# Editing a minibinder against acyl-CoA thioesterase

The target is an acyl-CoA thioesterase.

Target sequence: MVWDRATPFVIDLNVGAEDIDGLGHANNAVYVSWLERCAWRHSQYLGLDLTEYRRLDRAMAVVRHEIDYLASAYENDELQLATWIVDWDRRLKMTRCFQLKRPADNLTLLRAQTTFVCIELSSGRPKRMPAEFIEGYGAAIPDGTVPNPHAGQ

Starting binder sequence: SEEAALAREFGALIRILAGGLYKIARSVYAAAKDHHDDHDQHLRIRKLTIFAKNNRVYVTVRVTDDHGDEYLYVFELDDNGNLTLLAKFNLNDN

Predicted complex (target, then binder):
């Protein structure tokens, strides 16, 4: 499978009857739930699950979400959803990209971007990423280079 | 500082979290359709954007109708999860 980015994190999806609206294709909101699932599974794969978020009192909160709906998904479609991290200031903000493809015809159905800000869970206020986020999400950067948290100072 | 600038968006961040991206996406089709001149048209969503700016939450949606015309609807999301229309543009007009 060829993606916009080499070596993304990928999940498999099957489109069920419950995903279909009255127009015969997947409801536009269902794609959002798939994006959230993919992002969450990627974070868990990197060691940053809900337990770790609560222990650190940190989370990545959405400040911008953009979805380009390029082609429709239909019941019984077998899809793959990829995600990777593209824009990272190593302190507060991170941008995640997504690409949804149908392997049967190699068609991209959707592209999306989500911009996050790191927050303190207890207050909901923005707060710098802890070392654990920098190390965990840094492992998802191309060539495996972990950004130096002091490089932007 | 960046922290101070982002702290000014606190209320907007809370509204995005509370509203949920899925719930907003479910509501936007109906909201756009309610404001579309021909209510019998099927609208196809082409792009959805949800974002915080100046402590307010905006939702924009670009749609294509059955005539092939494209529209951009700009909404504000309030504390109760309701979408209020701010602007409507026919993108085929010059």
């Amino acid at each position: 499978m060829v993606w916009d980015r080499a070596t993304p994190f990928v999940i498999d999806l099957n489109v069920g009857a419950e995903d279909i609206d009255g127009l015969g294709h997947a409801n536009n909101a269902v794609y959002v739930s798939w994006l959230e699932r993919c992002a969450w599974r990627h974070s868990q794969y990197l060691g940053l699950d809900l337990t770790e978020y609560r222990r650190l009192d940190r989370a990545m909160a959405v400040v911008r979400h953009e979805i380009d709906y390029l082609a429709s998904a239909y019941e019984n479609d077998e899809l793959q959803l990829a995600t990777w991290i593209v824009d990272w200031d190593r302190r507060l903000k991170m941008t995640r990209c997504f690409q949804l493809k149908r392997p049967a015809d190699n068609l991209t159905l959707l592209r999306a971007q989500t911009t996050f800000v790191c927050i303190e869970l207890s207050s909901g206020r923005p707060k710098r990423m802890p070392a654990e986020f920098i190390e965990g999400y840094g492992a998802a950067i191309p060539d495996g280079t972990v950004p130096n948290p002091h490089a932007g100072q | 500082s960046e922290e101070a600038a982002l702290a000014r968006e606190f209320g907007a961040l809370i509204r995005i979290l509370a509203g949920g991206l899925y719930k907003i996406a479910r509501s936007v089709y109906a909201a756009a359709k309610d404001h579309h001149d021909d209510h019998d048209q099927h609208l196809r969503i082409r792009k959805l954007t949800i974002f915080a700016k100046n402590n307010r939450v905006y939702v924009t949606v670009r749609v294509t109708d059955d005539h092939g015309d494209e529209y951009l609807y700009v909404f504000e999301l309030d504390d109760n999860g309701n979408l209020t229309l701010l602007a409507k543009f026919n993108l085929n007009d010059n």

All structures and binding outcomes here are computational predictions, and none comes from an assay.

## The first strand and its neighbouring loop

The first mutant has phenylalanine in place of Ile45, a residue on the binder's first strand that rests against the target's Asn28 and Tyr69. The predicted verdict is beneficial, and this mutant becomes the template. Phe45 keeps both contacts and adds a backbone hydrogen bond to Asn28. Elsewhere, binder Leu21 and Leu43 gain backbone hydrogen bonds to target Glu36 and Asn28, and binder Tyr22 reaches target Val30. The broad ring may seat the whole binder more snugly.

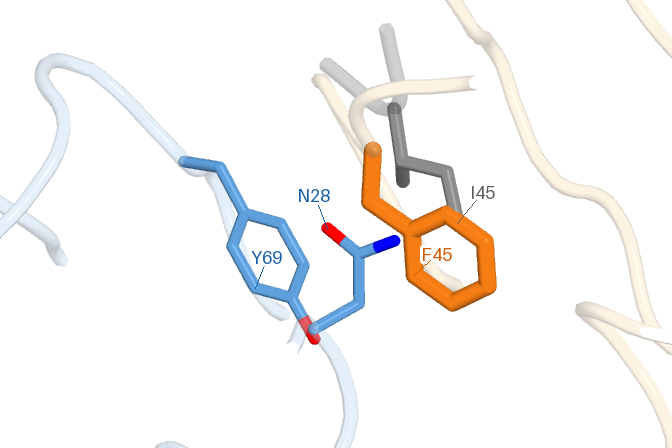
Phenylalanine (new side chain, orange) in place of Ile45 (old, gray), with target Asn28 and Tyr69 (blue). These views use one predicted model apiece and draw its polar contacts as dashes; the text goes by what most predictions agree on, which may be fewer bonds.

Next comes aspartate in place of His42, a binder loop residue lying against target Leu23. The edit is predicted to be detrimental to binding, so the template stays. Asp42 keeps Leu23 and adds a hydrogen bond to target His25, so the contacts do not explain the loss.

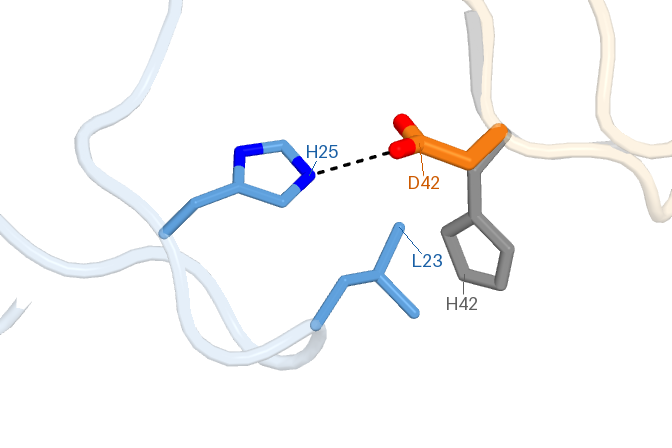
Aspartate in place of His42, with target Leu23 and His25.

## The first helix

This mutant puts glutamate in place of Ala7 and tyrosine in place of Phe10. In the template, these helix residues touch target Pro126 and Val63, respectively. The modelled hold on the target is tighter, and both edits join Phe45 in the template. Glu7 keeps Pro126 and forms a salt bridge with target Arg125, while Tyr10 stays on Val63. The charge pairing could help, but neither edit is tested alone, so neither can take the credit.

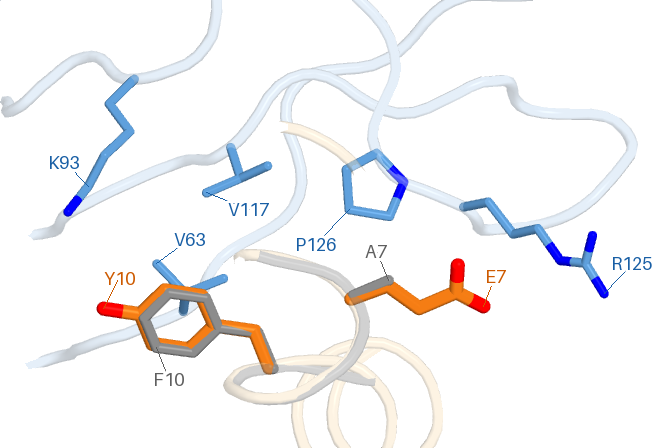
Glutamate in place of Ala7 and tyrosine in place of Phe10, with target Val63, Lys93, Val117, Arg125 and Pro126.

## The strand pairing and nearby loop

Glycine goes in place of the binder's Arg46, whose backbone hydrogen-bonds to that of target Tyr69. This pushes predicted binding downward, and the edit is dropped. Gly46 only grazes target Ile67 and Tyr69. Binder Phe45 loses Tyr69 and binder Lys47 loses its salt bridge to target Asp68, while the second helix shifts its contacts. Flexible glycine is a poor strand former and probably loosens the pairing between the two proteins.

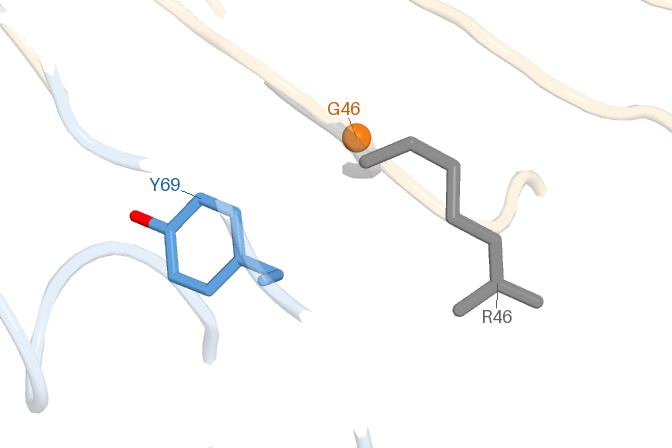
Glycine in place of Arg46, with target Tyr69.

Aspartate in place of His42 returns, together with glutamate in place of Arg44. The binder's histidine touches target Leu23, and its arginine only brushes Asn28. Computed engagement is comparable to the template's, and neither edit is kept. Asp42 stays on Leu23 and Glu44 hydrogen-bonds to target His25, a bond that may gain little over bonding to water.

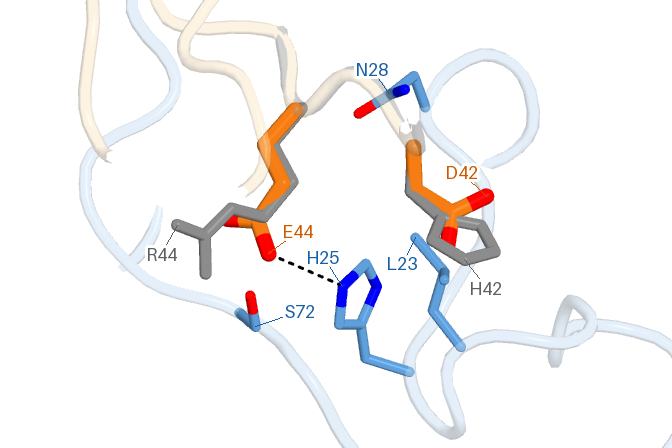
Aspartate in place of His42 and glutamate in place of Arg44, with target Leu23, His25, Asn28 and Ser72.

## The hydrophobic face of the first helix

Here the binder has leucine in place of Ile14, which nestles against Ala61, Val63 and Ile119 on the target's strands. For predicted binding, the edit is detrimental, and Ile14 stays. Leu14 keeps Val63 and Ile119 but trades Ala61 for Pro126. Since the two side chains are alike in size and hydrophobicity, shape probably matters here.

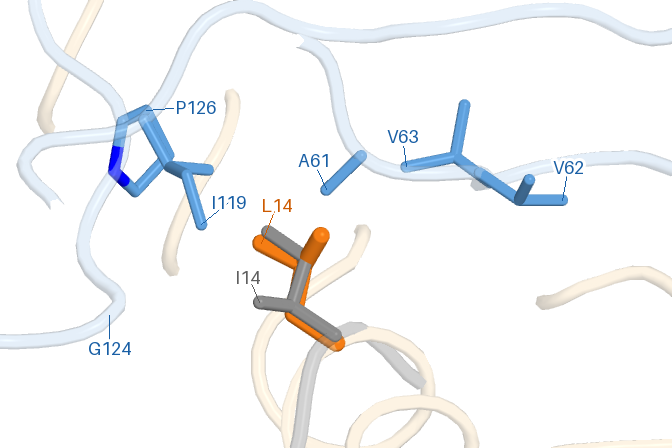
Leucine in place of Ile14, with target Ala61, Val62, Val63, Ile119, Gly124 and Pro126.

The next mutant offers the same three target residues phenylalanine in place of Ile14. The computed verdict is detrimental, and the template stands. Phe14 retains all three contacts and adds target Val117 and Pro126. Touching more need not mean fitting better: the patch seems to prefer isoleucine's compact branching to either replacement.

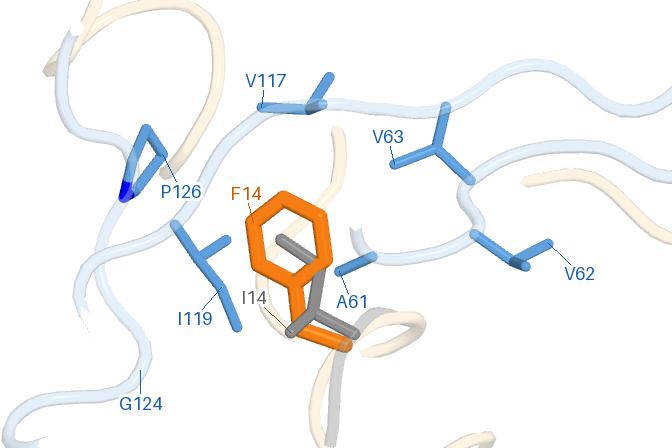
Phenylalanine in place of Ile14, with target Ala61, Val62, Val63, Val117, Ile119, Gly124 and Pro126.

## The loop beside target Leu23

Aspartate in place of His42, the binder's contact with target Leu23, is now tried alone on the template carrying Glu7 and Tyr10. It is predicted to be neutral and is not adopted. Asp42 again touches Leu23 and hydrogen-bonds to target His25. The earlier penalty may depend on the template or reflect variation between predictions.

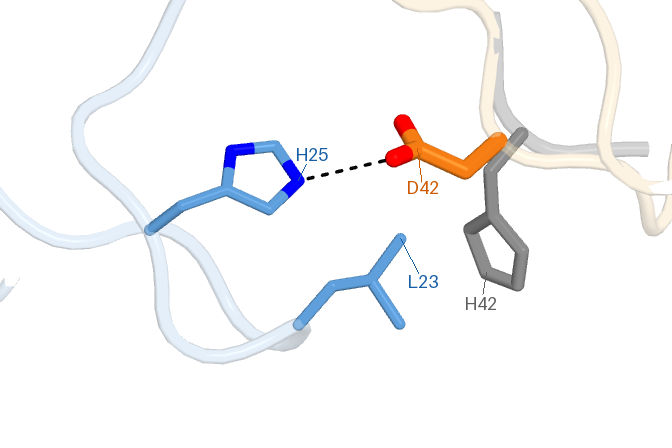
Aspartate in place of His42, with target Leu23 and His25.

## The two helices and the strand

This mutant combines proline in place of Tyr22 with glycine in place of Arg46. Tyr22, on the binder's second helix, covers target Ala29 and Val30, while Arg46 pairs with the backbone of target Tyr69. The predicted hold is looser, and both edits are discarded. Pro22 meets Val32, Ser33 and Glu36 on the target's helix instead. Binder Tyr29 gains contacts with target Asn28 and Tyr69, but the backbone bond at position 46 and the salt bridge from binder Lys47 vanish again. Glycine is the likelier cause, given its effect alone.

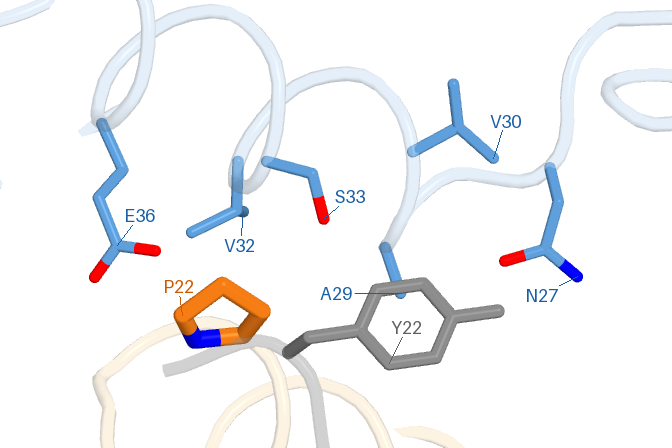
Proline in place of Tyr22, with target Asn27, Ala29, Val30, Val32, Ser33 and Glu36.

At the start of the binder's first helix, aspartate goes in place of Glu2, which touches target Leu92, forms a salt bridge with Arg91 and sits near the like-charged Asp89. Predicted binding hardly moves, and Glu2 stays. The shorter Asp2 only skims Leu92, and binder Glu7 loses its salt bridge to target Arg125. These charge pairs may be worth little, or relief from Asp89 may offset their loss.

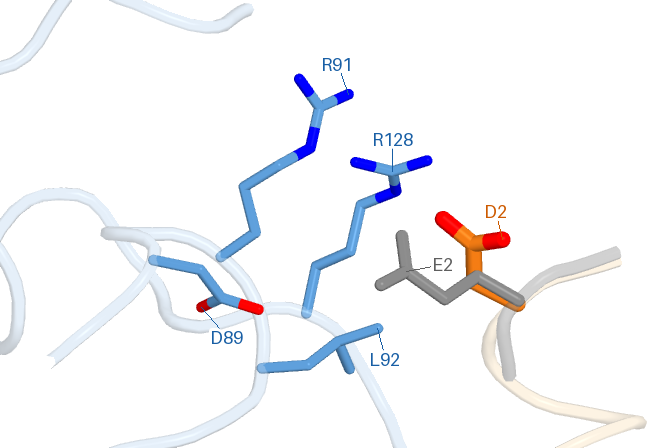
Aspartate in place of Glu2, with target Asp89, Arg91, Leu92 and Arg128.

Threonine in place of Ala25 comes with isoleucine in place of Thr49. Ala25, on the binder's second helix, touches target Ala29, while Thr49, on its first strand, only brushes target Arg64, His65 and Glu66. Modelled engagement is similar to the template's, which is retained. Thr25 adds target Val32 and Ile49 settles against Glu66, but binder Phe51 leaves Arg64. Small gains and losses may cancel.

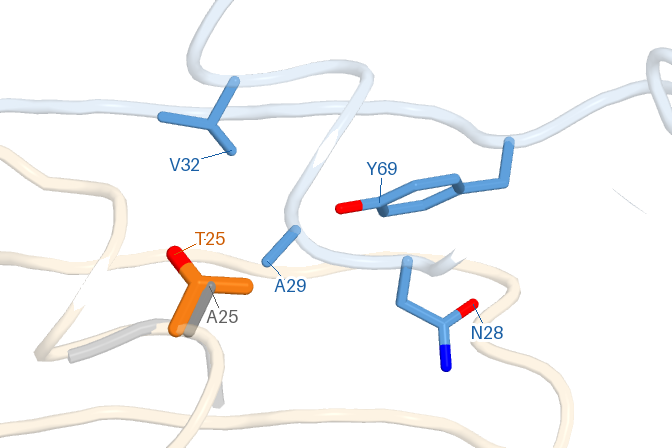
Threonine in place of Ala25, with target Asn28, Ala29, Val32 and Tyr69.

Another mutant has aspartate in place of Glu3 and isoleucine in place of Phe45. Binder Glu3 touches target Leu92 and Pro126 and forms a salt bridge with Arg128, while Phe45 lies on target Asn28 and Tyr69. For predicted binding, the pair is strongly detrimental and is rejected. Asp3 scarcely reaches the target, Ile45 lacks the backbone hydrogen bond to Asn28, and binder Glu7 loses Arg125. Undoing the earlier gain at position 45 probably contributes, but the shorter acid's share cannot be separated.

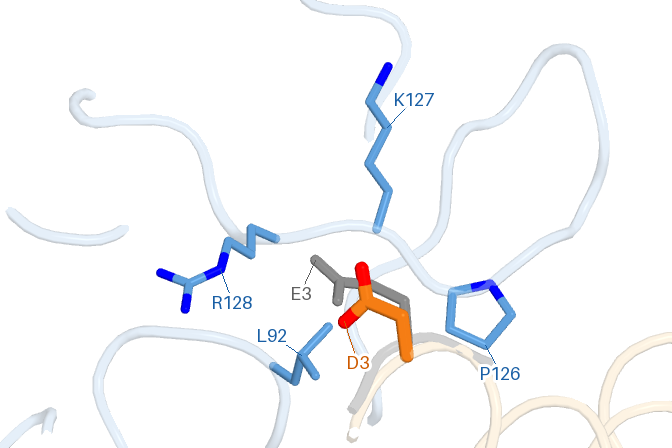
Aspartate in place of Glu3, with target Leu92, Pro126, Lys127 and Arg128.

Methionine in place of Leu17 accompanies proline in place of Tyr22. In the template, these helix residues touch target Val62 and target Ala29 and Val30, respectively. The computed verdict is inconsequential, and neither edit is kept. Met17 preserves the hydrophobic contact with Val62, and Pro22 again meets target Val32, Ser33 and Glu36. Proline seems tolerable here, which supports attributing the earlier paired loss to Gly46.

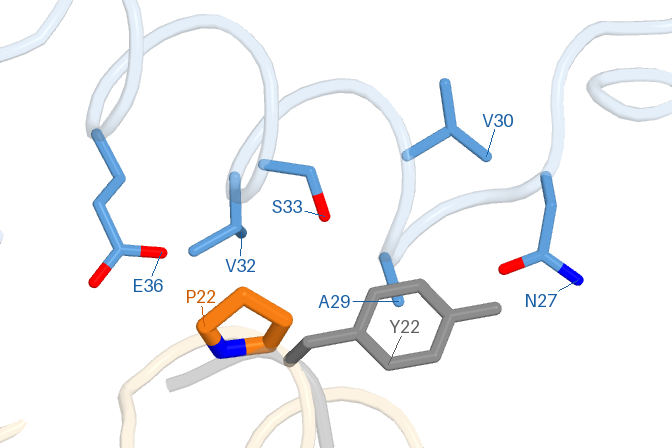
Proline in place of Tyr22, with target Asn27, Ala29, Val30, Val32, Ser33 and Glu36.

Alanine goes in place of Leu6, which reaches from the binder's first helix to target Leu92, Val117 and Pro126. The edit is predicted to be neutral, and Leu6 stays. Ala6 keeps only Pro126, and binder Glu7 loses its salt bridge. Neighbours may compensate: binder Glu3 settles against target Lys127 and Arg128, and binder Tyr10 hydrogen-bonds to target Lys93.

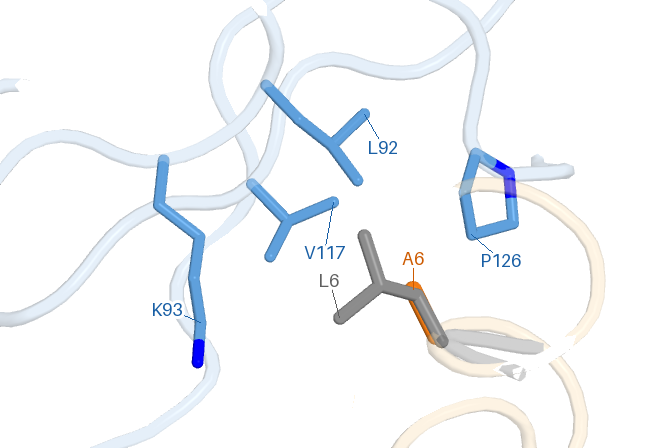
Alanine in place of Leu6, with target Leu92, Lys93, Val117 and Pro126.

On the binder's first strand, threonine goes in place of Arg44, which only grazes target Asn28. The modelled hold is neither tighter nor looser, so the template stays. Thr44 is just as marginal a contact, suggesting that this side chain contributes little.

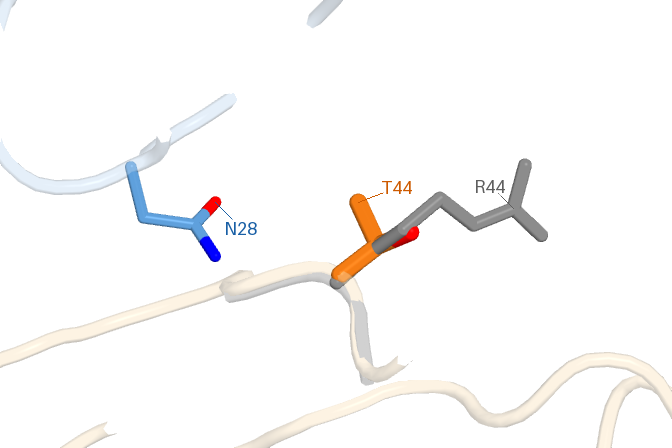
Threonine in place of Arg44, with target Asn28.

## What the target wants from a binder

The best design carries Glu7, Tyr10 and Phe45. It is predicted to bind far better than the starting binder, and its interface is modelled with confidence.

Final binder sequence: SEEAALEREYGALIRILAGGLYKIARSVYAAAKDHHDDHDQHLRFRKLTIFAKNNRVYVTVRVTDDHGDEYLYVFELDDNGNLTLLAKFNLNDN

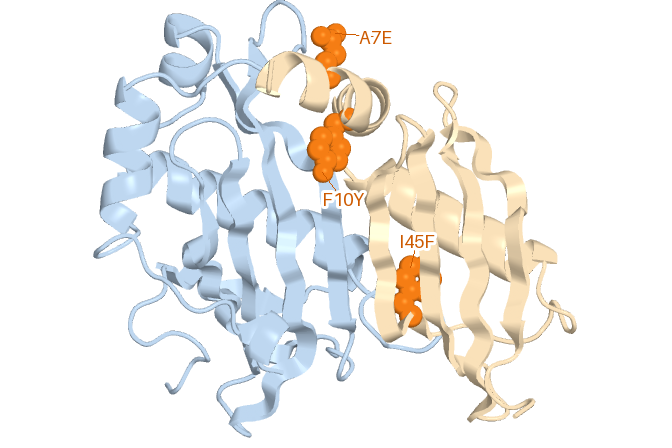
The final complex, with the target pale blue, the binder pale orange and side chains that differ from the start as orange spheres.

The predictions favor a binder strand that pairs through positions 46, 48 and 50 with the backbones of target Tyr69, Ile67 and His65, with Lys47 facing target Asp68. Beside this pairing, they prefer phenylalanine to isoleucine at binder position 45, against target Asn28 and Tyr69.

On the first helix, they favor isoleucine at position 14, over target Ala61, Val63 and Ile119, and Glu7 and Tyr10 as a pair. The Glu7 salt bridge can disappear at little predicted cost, so it is not established as the source of that gain. Glutamate is the safer choice at position 3, although aspartate is never tested there alone.

Binder positions 2, 6, 17, 22, 25, 44 and 49 appear to tolerate the edits tried, some only tested in pairs, and aspartate at 42 brings no predicted benefit. The predictions argue against glycine at 46, leucine or phenylalanine at 14, and above all aspartate at 3 combined with isoleucine at 45.